The target was a two-component system response regulator from Enterobacterales, possibly a single domain of the full protein. Its site was a mostly helical surface, with adjoining loops, that mixed charged and hydrophobic side chains. The binder was an antibody Fv. All structures and changes in binding described here came from prediction, not measurement.

Target sequence: MRRCVAGAARRRTAGAGSGGINPREREVFDLLVKGDSVKEIAFKLDLSHKTVHVHRANVLGKLQCHSTIELVHFALDHQLLTGH

Starting antibody: VH: QVQLLESGGKLVKPGGSLRLSCAASGFTFSKHFMIWIRQAPGKGLEWISYIYRYNGKAIYADSLMGRFTISRDNAKNSLYLQMNSLRTEDTAVYYCARDEELPDSDGYNWEVIDHWGQGTLVTVSS VL: DIVMTQSPLSLPVTPGEPASISCRSSQSLEVPKFNGIVEWYLQKPGQSPQLLIYLNSNRFSGVPDRFSGSGSGTDFTLKISRVEAEDAGVYYCMQELLNPPTFGGGTKVEIK

Numbering runs sequentially along each chain. Antibody residues are labelled heavy or light, and unlabelled residues belong to the target. Initially, heavy CDR-H2 faced Glu40 and Phe43, CDR-H3 reached from Ser37 and Lys39 across to Arg56 and Ile69, and the light chain met the helix bearing His49, Lys50 and His53. Each step was compared with the best design so far, called the template.

The first step combined heavy Y52R and K57Y in CDR-H2. Heavy Tyr52 had hydrogen-bonded to Glu40, and both original residues had rested against Phe43. The modelled interaction became much weaker, and the variant could not be placed reliably. Rearranging the side chains around Phe43 may have cost more than an arginine near Glu40 could repay.

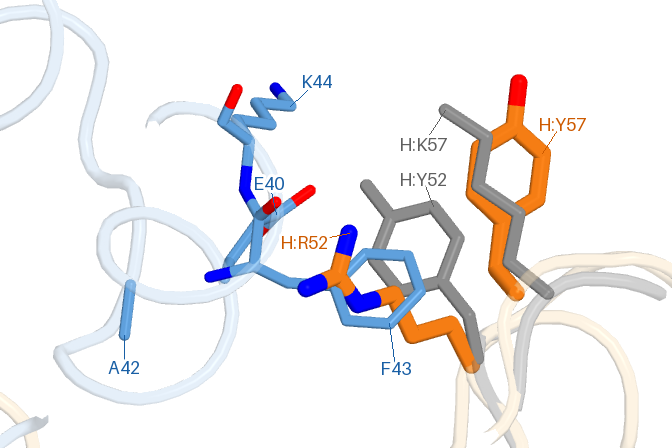
Heavy Y52R and K57Y laid onto the template's pose near Glu40, Phe43 and Lys44, with old side chains gray, new ones orange and target residues blue. Dashes in these pictures mark polar contacts in a single prediction; the discussion ignores those that don't recur across predictions.

Step two paired heavy F33Y in CDR-H1 with light L97I in CDR-L3. Heavy Phe33 had lain against Lys39, while light Leu97 had formed main-chain hydrogen bonds with His49 and Lys50. The modelled interaction weakened sharply, leaving no dependable structure. Either the added hydroxyl or isoleucine's branch beside the bonded backbone might have crowded the interface.

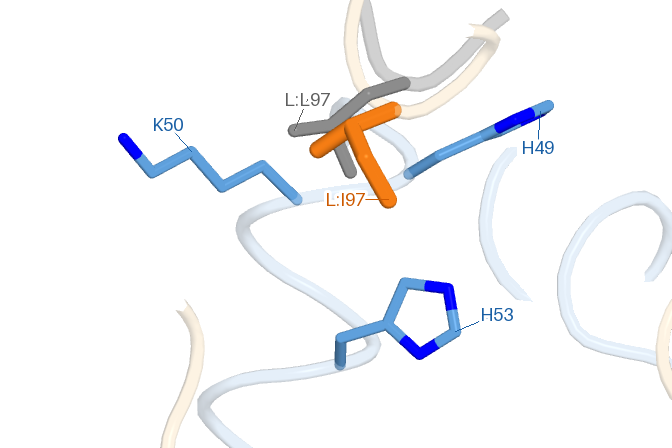
Light L97I beside His49, Lys50 and His53.

Heavy D106T and N109W, both in CDR-H3, came next. Heavy Asp106 had made a salt bridge with Arg56 and backbone bonds with Thr68 and Ile69, and heavy Asn109 had bonded to the Gly35 backbone. A far weaker modelled interaction followed, with the binding geometry uncertain. Losing the charge or forcing an indole against the Gly35 loop could have been responsible.

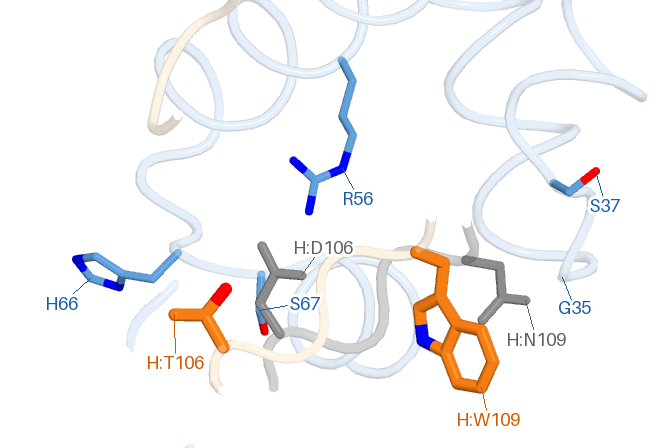
Heavy D106T and N109W laid onto the template's pose near Gly35, Ser37, Arg56 and Ser67.

Step four introduced heavy Y52N and light N99D. The tyrosine had engaged Glu40 and Phe43, whereas the CDR-L3 asparagine had no steady partner. The modelled interaction grew stronger, and this variant became the template. Heavy Asn52 retained only the Phe43 contact, and light Asp99 grazed His49. These contacts did not explain the gain, although added negative charge may have suited the nearby lysines and histidines.

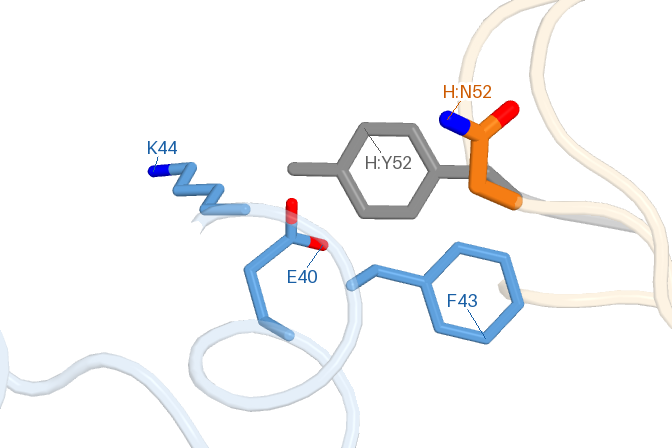
Heavy Y52N beside Glu40, Phe43 and Lys44.

In step five, heavy E101T replaced a CDR-H3 glutamate lying against Ser37, and light I37F a CDR-L1 isoleucine that brushed His53. The modelled interaction weakened, so neither was kept. Light Phe37 settled against His53, but heavy Thr101 scarcely reached Ser37, heavy Trp110 left Val38, and heavy Glu111 lost its close fit against Ser37. Loosening of CDR-H3 apparently outweighed the new aromatic contact.

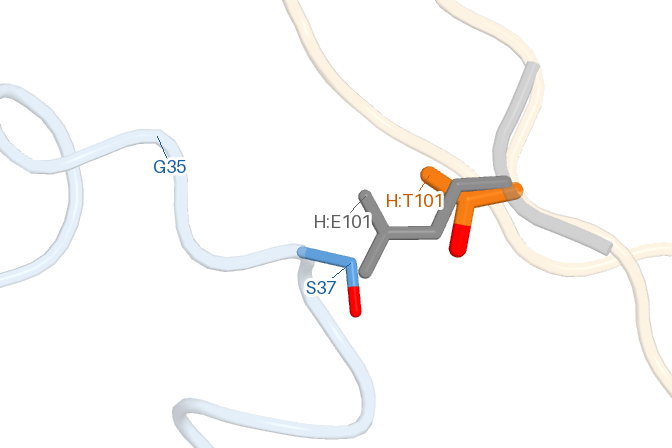
Heavy E101T beside Gly35 and Ser37.

Step six made heavy F33N and Y50H. Both original rings had contacted Lys39 and Phe43, and heavy Phe33 had also met Glu40. The result was a much weaker modelled interaction. Heavy Asn33 found no stable partner and heavy His50 only skimmed Phe43, although heavy Tyr54 gained contact with Glu40. The smaller, polar replacements probably left Phe43 and the aliphatic stem of Lys39 poorly covered.

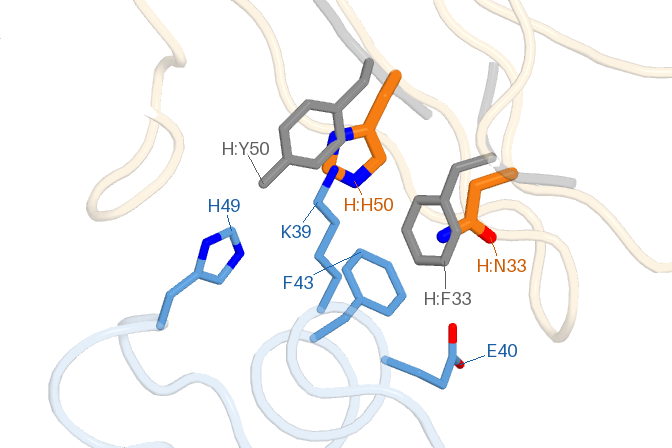
Heavy Y50H and F33N near Lys39, Glu40, Phe43 and His49.

Heavy D106G was then tried with light L97F. In this template the aspartate had touched Ser67 and bonded through its backbone to Thr68 and Ile69, while the leucine had lain against Lys50 and bonded to its main chain. The modelled interaction fell away steeply, and no trustworthy arrangement emerged. Glycine may have made CDR-H3 too flexible, or phenylalanine may have been too bulky beside Lys50.

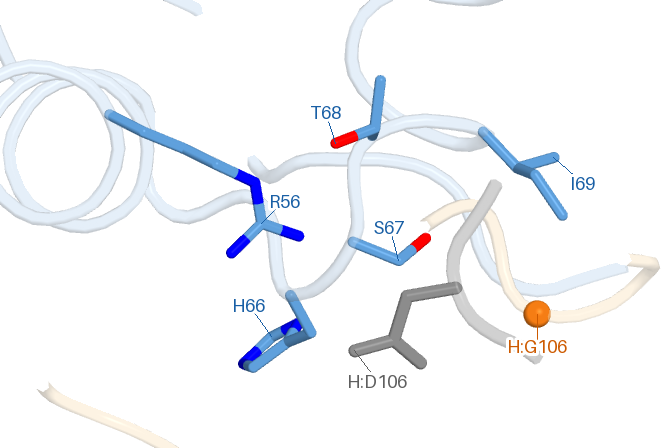
Heavy D106G laid onto the template's pose near Arg56, Ser67, Thr68 and Ile69.

Step eight shortened two side chains through heavy E111D and light I37V. The CDR-H3 glutamate had hydrogen-bonded to Ser37 and contacted Lys39, and the isoleucine had lightly met His53. The modelled interaction was essentially unchanged, and the template stayed. Heavy Asp111 preserved the Ser37 bond and Lys39 contact, suggesting that either acid could serve. Light Val37 lost touch with the target, light Leu97 gained His49, and heavy Trp110 lost Val38.

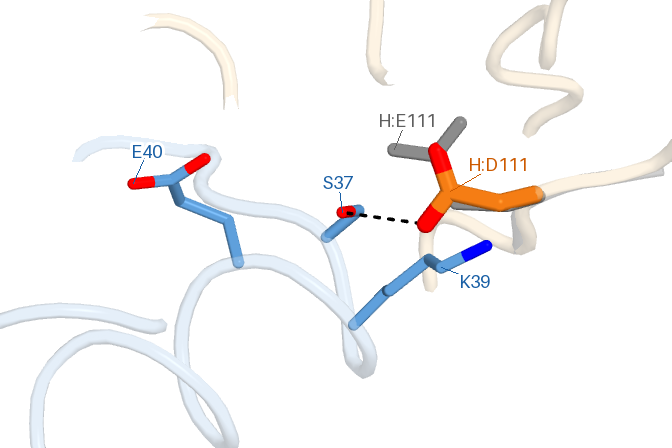
Heavy E111D beside Ser37, Lys39 and Glu40.

Two lysines entered in step nine, through heavy Y108K and light L98K. The CDR-H3 tyrosine had nestled among Leu32, Val38, His53 and Arg56, hydrogen-bonding to His53, and the CDR-L3 leucine had rested on Lys50. The modelled interaction was greatly weakened, with no reliable placement. Plausibly, lysine could not fill the tyrosine's partly hydrophobic niche, and both new charges faced basic residues.

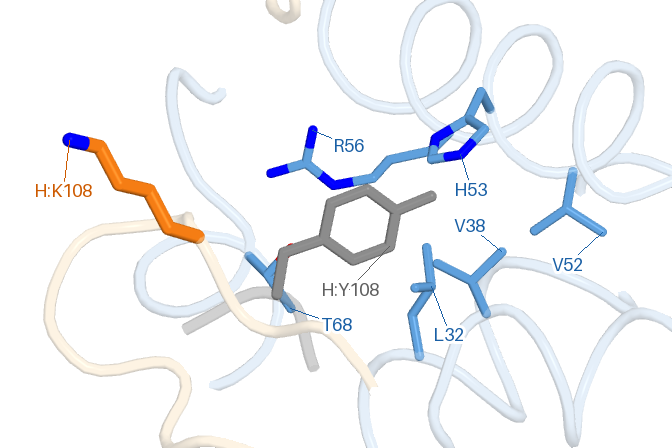
Heavy Y108K laid onto the template's pose among Leu32, Val38, His53 and Arg56.

Step ten joined heavy N109K to light K33S. The asparagine had touched Ser37 and bonded to the backbones of Gly35 and Val38, while the CDR-L1 lysine had bonded to the backbone of His66. The modelled interaction strengthened, and both substitutions were carried forward. Heavy Lys109 kept the earlier contacts and also lay along Gly35, while light Ser33 just reached Arg56. Better coverage of the loop, removal of a positive charge near Arg56, or both could have helped.

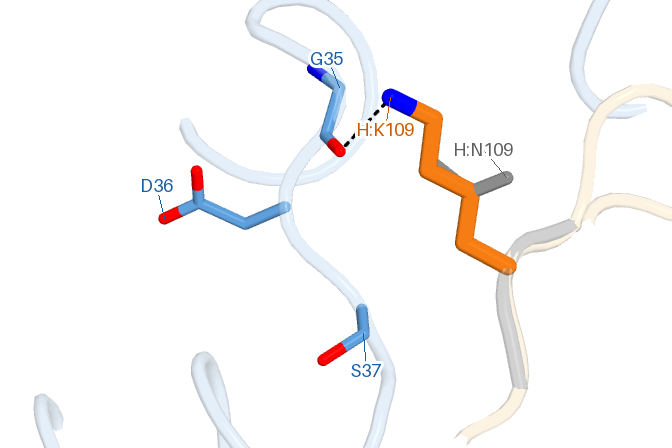
Heavy N109K beside Gly35, Asp36 and Ser37.

In step eleven, heavy N52Y restored the original tyrosine alongside light I37E. The outgoing asparagine had contacted Phe43, and the isoleucine had only brushed His53. A stronger modelled interaction made this the new template. Heavy Tyr52 recovered its Glu40 hydrogen bond, and light Glu37 bonded to both His49 and His53. Light Val31 and light Pro32 also reached Lys50 and Val54 respectively, although heavy Glu101 slipped from Ser37. The added hydrogen bonds offered a likely explanation, but credit could not be divided between the chains.

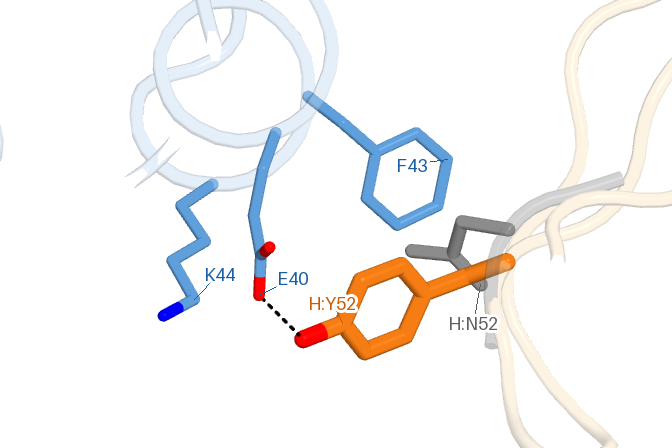
Heavy N52Y beside Glu40, Phe43 and Lys44.

Step twelve placed tyrosines through heavy F33Y and K109Y. The phenylalanine had contacted Lys39, Glu40 and Phe43, and the lysine had bonded to the Gly35 and Val38 backbones. The modelled interaction became far weaker. The antibody shifted, heavy Tyr33 kept only Lys39, and heavy Tyr109 lost both hydrogen bonds. Heavy Tyr50 also left Phe43, and heavy Tyr52 lost its Glu40 bond. Together with steps two and three, this suggested little room for a hydroxyl at heavy 33 or a ring at heavy 109, though neither was tested alone.

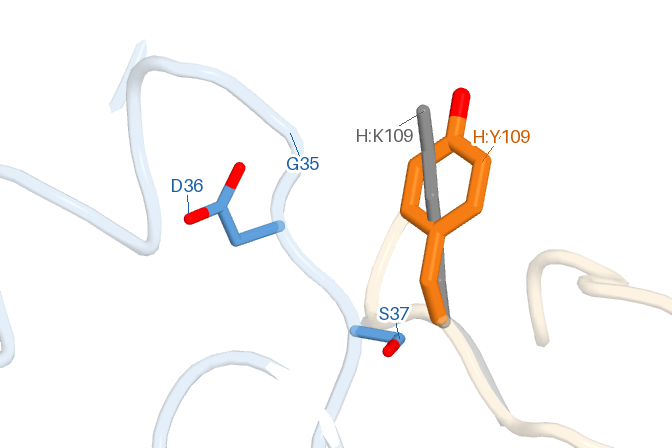
Heavy K109Y beside Gly35, Asp36 and Ser37.

Heavy W110L and light L97G followed. The CDR-H3 tryptophan had contacted Val38 and His49, while the leucine had lain against His49 and Lys50 and bonded to their backbones. The modelled interaction became stronger, and the pair entered the template. Heavy Leu110 held Val38, and the backbone of light Gly97 bonded to His53. Light Ser33 gained a backbone bond to Arg56, light Val31 met Val54, and light Asp99 met His49, while a few contacts elsewhere lapsed. Removing bulk may have let the light chain settle differently against the helix, consistent with the poorer showing of variants carrying isoleucine or phenylalanine at light 97.

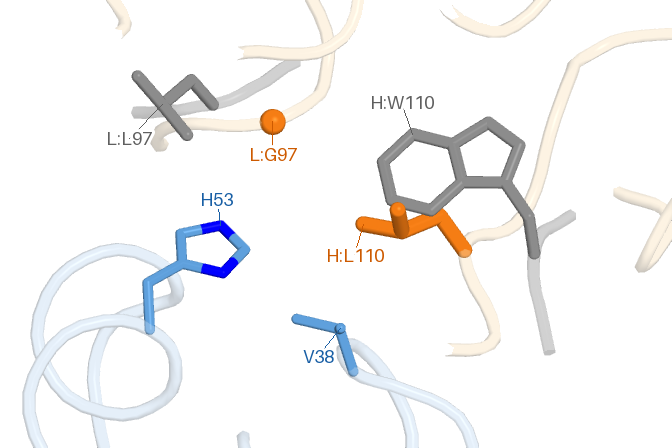
Light L97G and heavy W110L near Val38 and His53, with the earlier antibody laid onto the new pose.

Step fourteen combined heavy K109N with light S33L. The lysine had lain along Gly35 and Ser37, and the serine's backbone had bonded to Arg56. The modelled interaction weakened, and the template was retained. Heavy Asn109 kept its hydrogen bonds but lost the close fit against Gly35. Light Leu33 kept the Arg56 bond and added Ala57 and Leu60, so the contacts alone did not explain the decline. Like step ten, this pointed towards lysine at heavy 109, but light 33 had changed on both occasions.

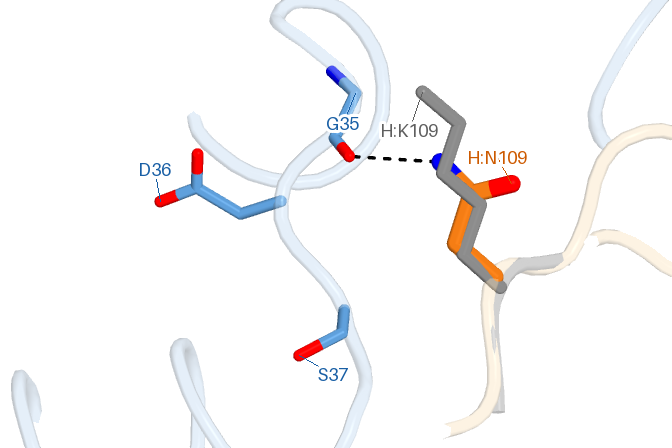
Heavy K109N beside Gly35, Asp36 and Ser37.

Heavy Y52K and D106E made up step fifteen. The tyrosine had engaged Glu40 and Phe43, and the aspartate had paired with Arg56 and bonded to Thr68 and Ile69. The modelled interaction weakened greatly. Heavy Lys52 touched only Phe43, forming no salt bridge with Glu40. Heavy Glu106 retained the Arg56 bridge and main-chain bonds but lost an additional bond to the Thr68 backbone. Since asparagine at heavy 52 had been tolerated without Glu40, the lysine's charge or the longer acid seemed likelier causes than that lost contact alone.

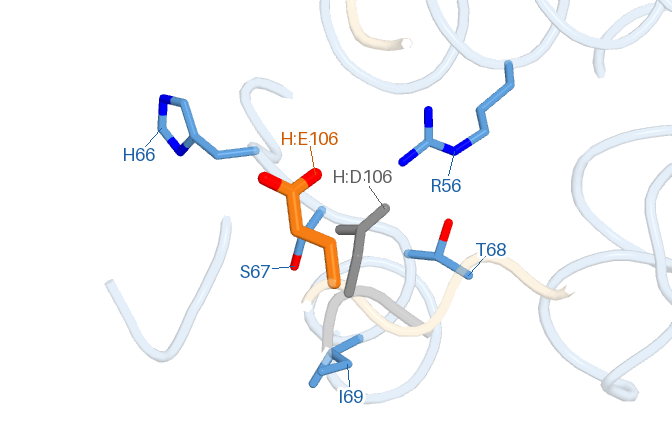
Heavy D106E near Arg56, Ser67, Thr68 and Ile69.

Step sixteen introduced heavy L110A and light P32I. The leucine had rested on Val38, and the CDR-L1 proline had grazed Ala57. The modelled interaction was weaker, and neither was adopted. Light Ile32 made fuller contact with Ala57, but heavy Ala110 no longer reached the target. Heavy Asp106 lost its Arg56 bridge and heavy Tyr108 lost Leu32, although heavy Glu101 gained a bond to Ser37. Alanine may have been too small to brace CDR-H3, or removing proline may have altered the light chain's fit.

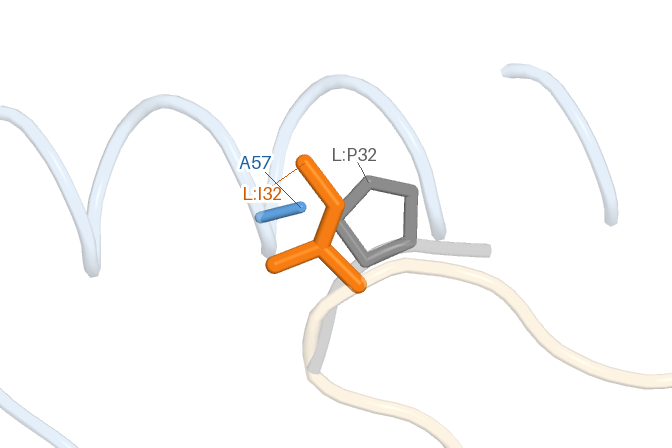
Light P32I beside Ala57.

The best design was therefore the product of step thirteen, with a confidently modelled interface and a predicted interaction far stronger than at the start. It carried heavy N109K and W110L, and light K33S, I37E, L97G and N99D. Light Glu37's bonds to the histidines were not among its final contacts, whereas light Asp99 now hydrogen-bonded to His49.

Final antibody: VH: QVQLLESGGKLVKPGGSLRLSCAASGFTFSKHFMIWIRQAPGKGLEWISYIYRYNGKAIYADSLMGRFTISRDNAKNSLYLQMNSLRTEDTAVYYCARDEELPDSDGYKLEVIDHWGQGTLVTVSS VL: DIVMTQSPLSLPVTPGEPASISCRSSQSLEVPSFNGEVEWYLQKPGQSPQLLIYLNSNRFSGVPDRFSGSGSGTDFTLKISRVEAEDAGVYYCMQEGLDPPTFGGGTKVEIK

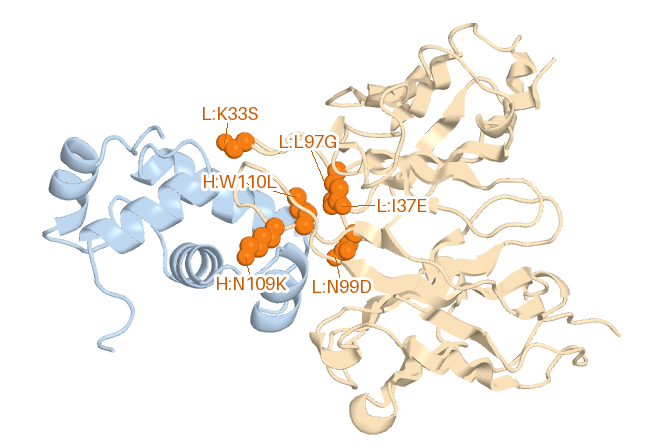
The final complex, with the target pale blue, the antibody pale orange and side chains differing from the start as orange spheres.

With the caution that substitutions were always tested in pairs, the predictions favored an interface centred on CDR-H3. That loop used aspartate at heavy 106 for Arg56 and the Thr68 backbone, tyrosine at heavy 108 between Leu32, Val38 and His53, lysine at heavy 109 along Gly35, leucine at heavy 110 on Val38, and either acid at heavy 111 for Ser37. Around Lys39, Glu40 and Phe43, they favored heavy Phe33, Tyr50 and Tyr52, flanked by salt bridges from heavy Asp99 and light Glu96 to Lys39 and from heavy Arg53 to Glu40. Along the helix from His49 to Arg56, they favored small residues at light 33 and 97 and acids at light 37 and 99. They disfavored replacing heavy Phe33 or Asp106, rings at heavy 109, alanine at heavy 110, branched or aromatic replacements at light 97, and positive charges at heavy 52, heavy 108 or light 98.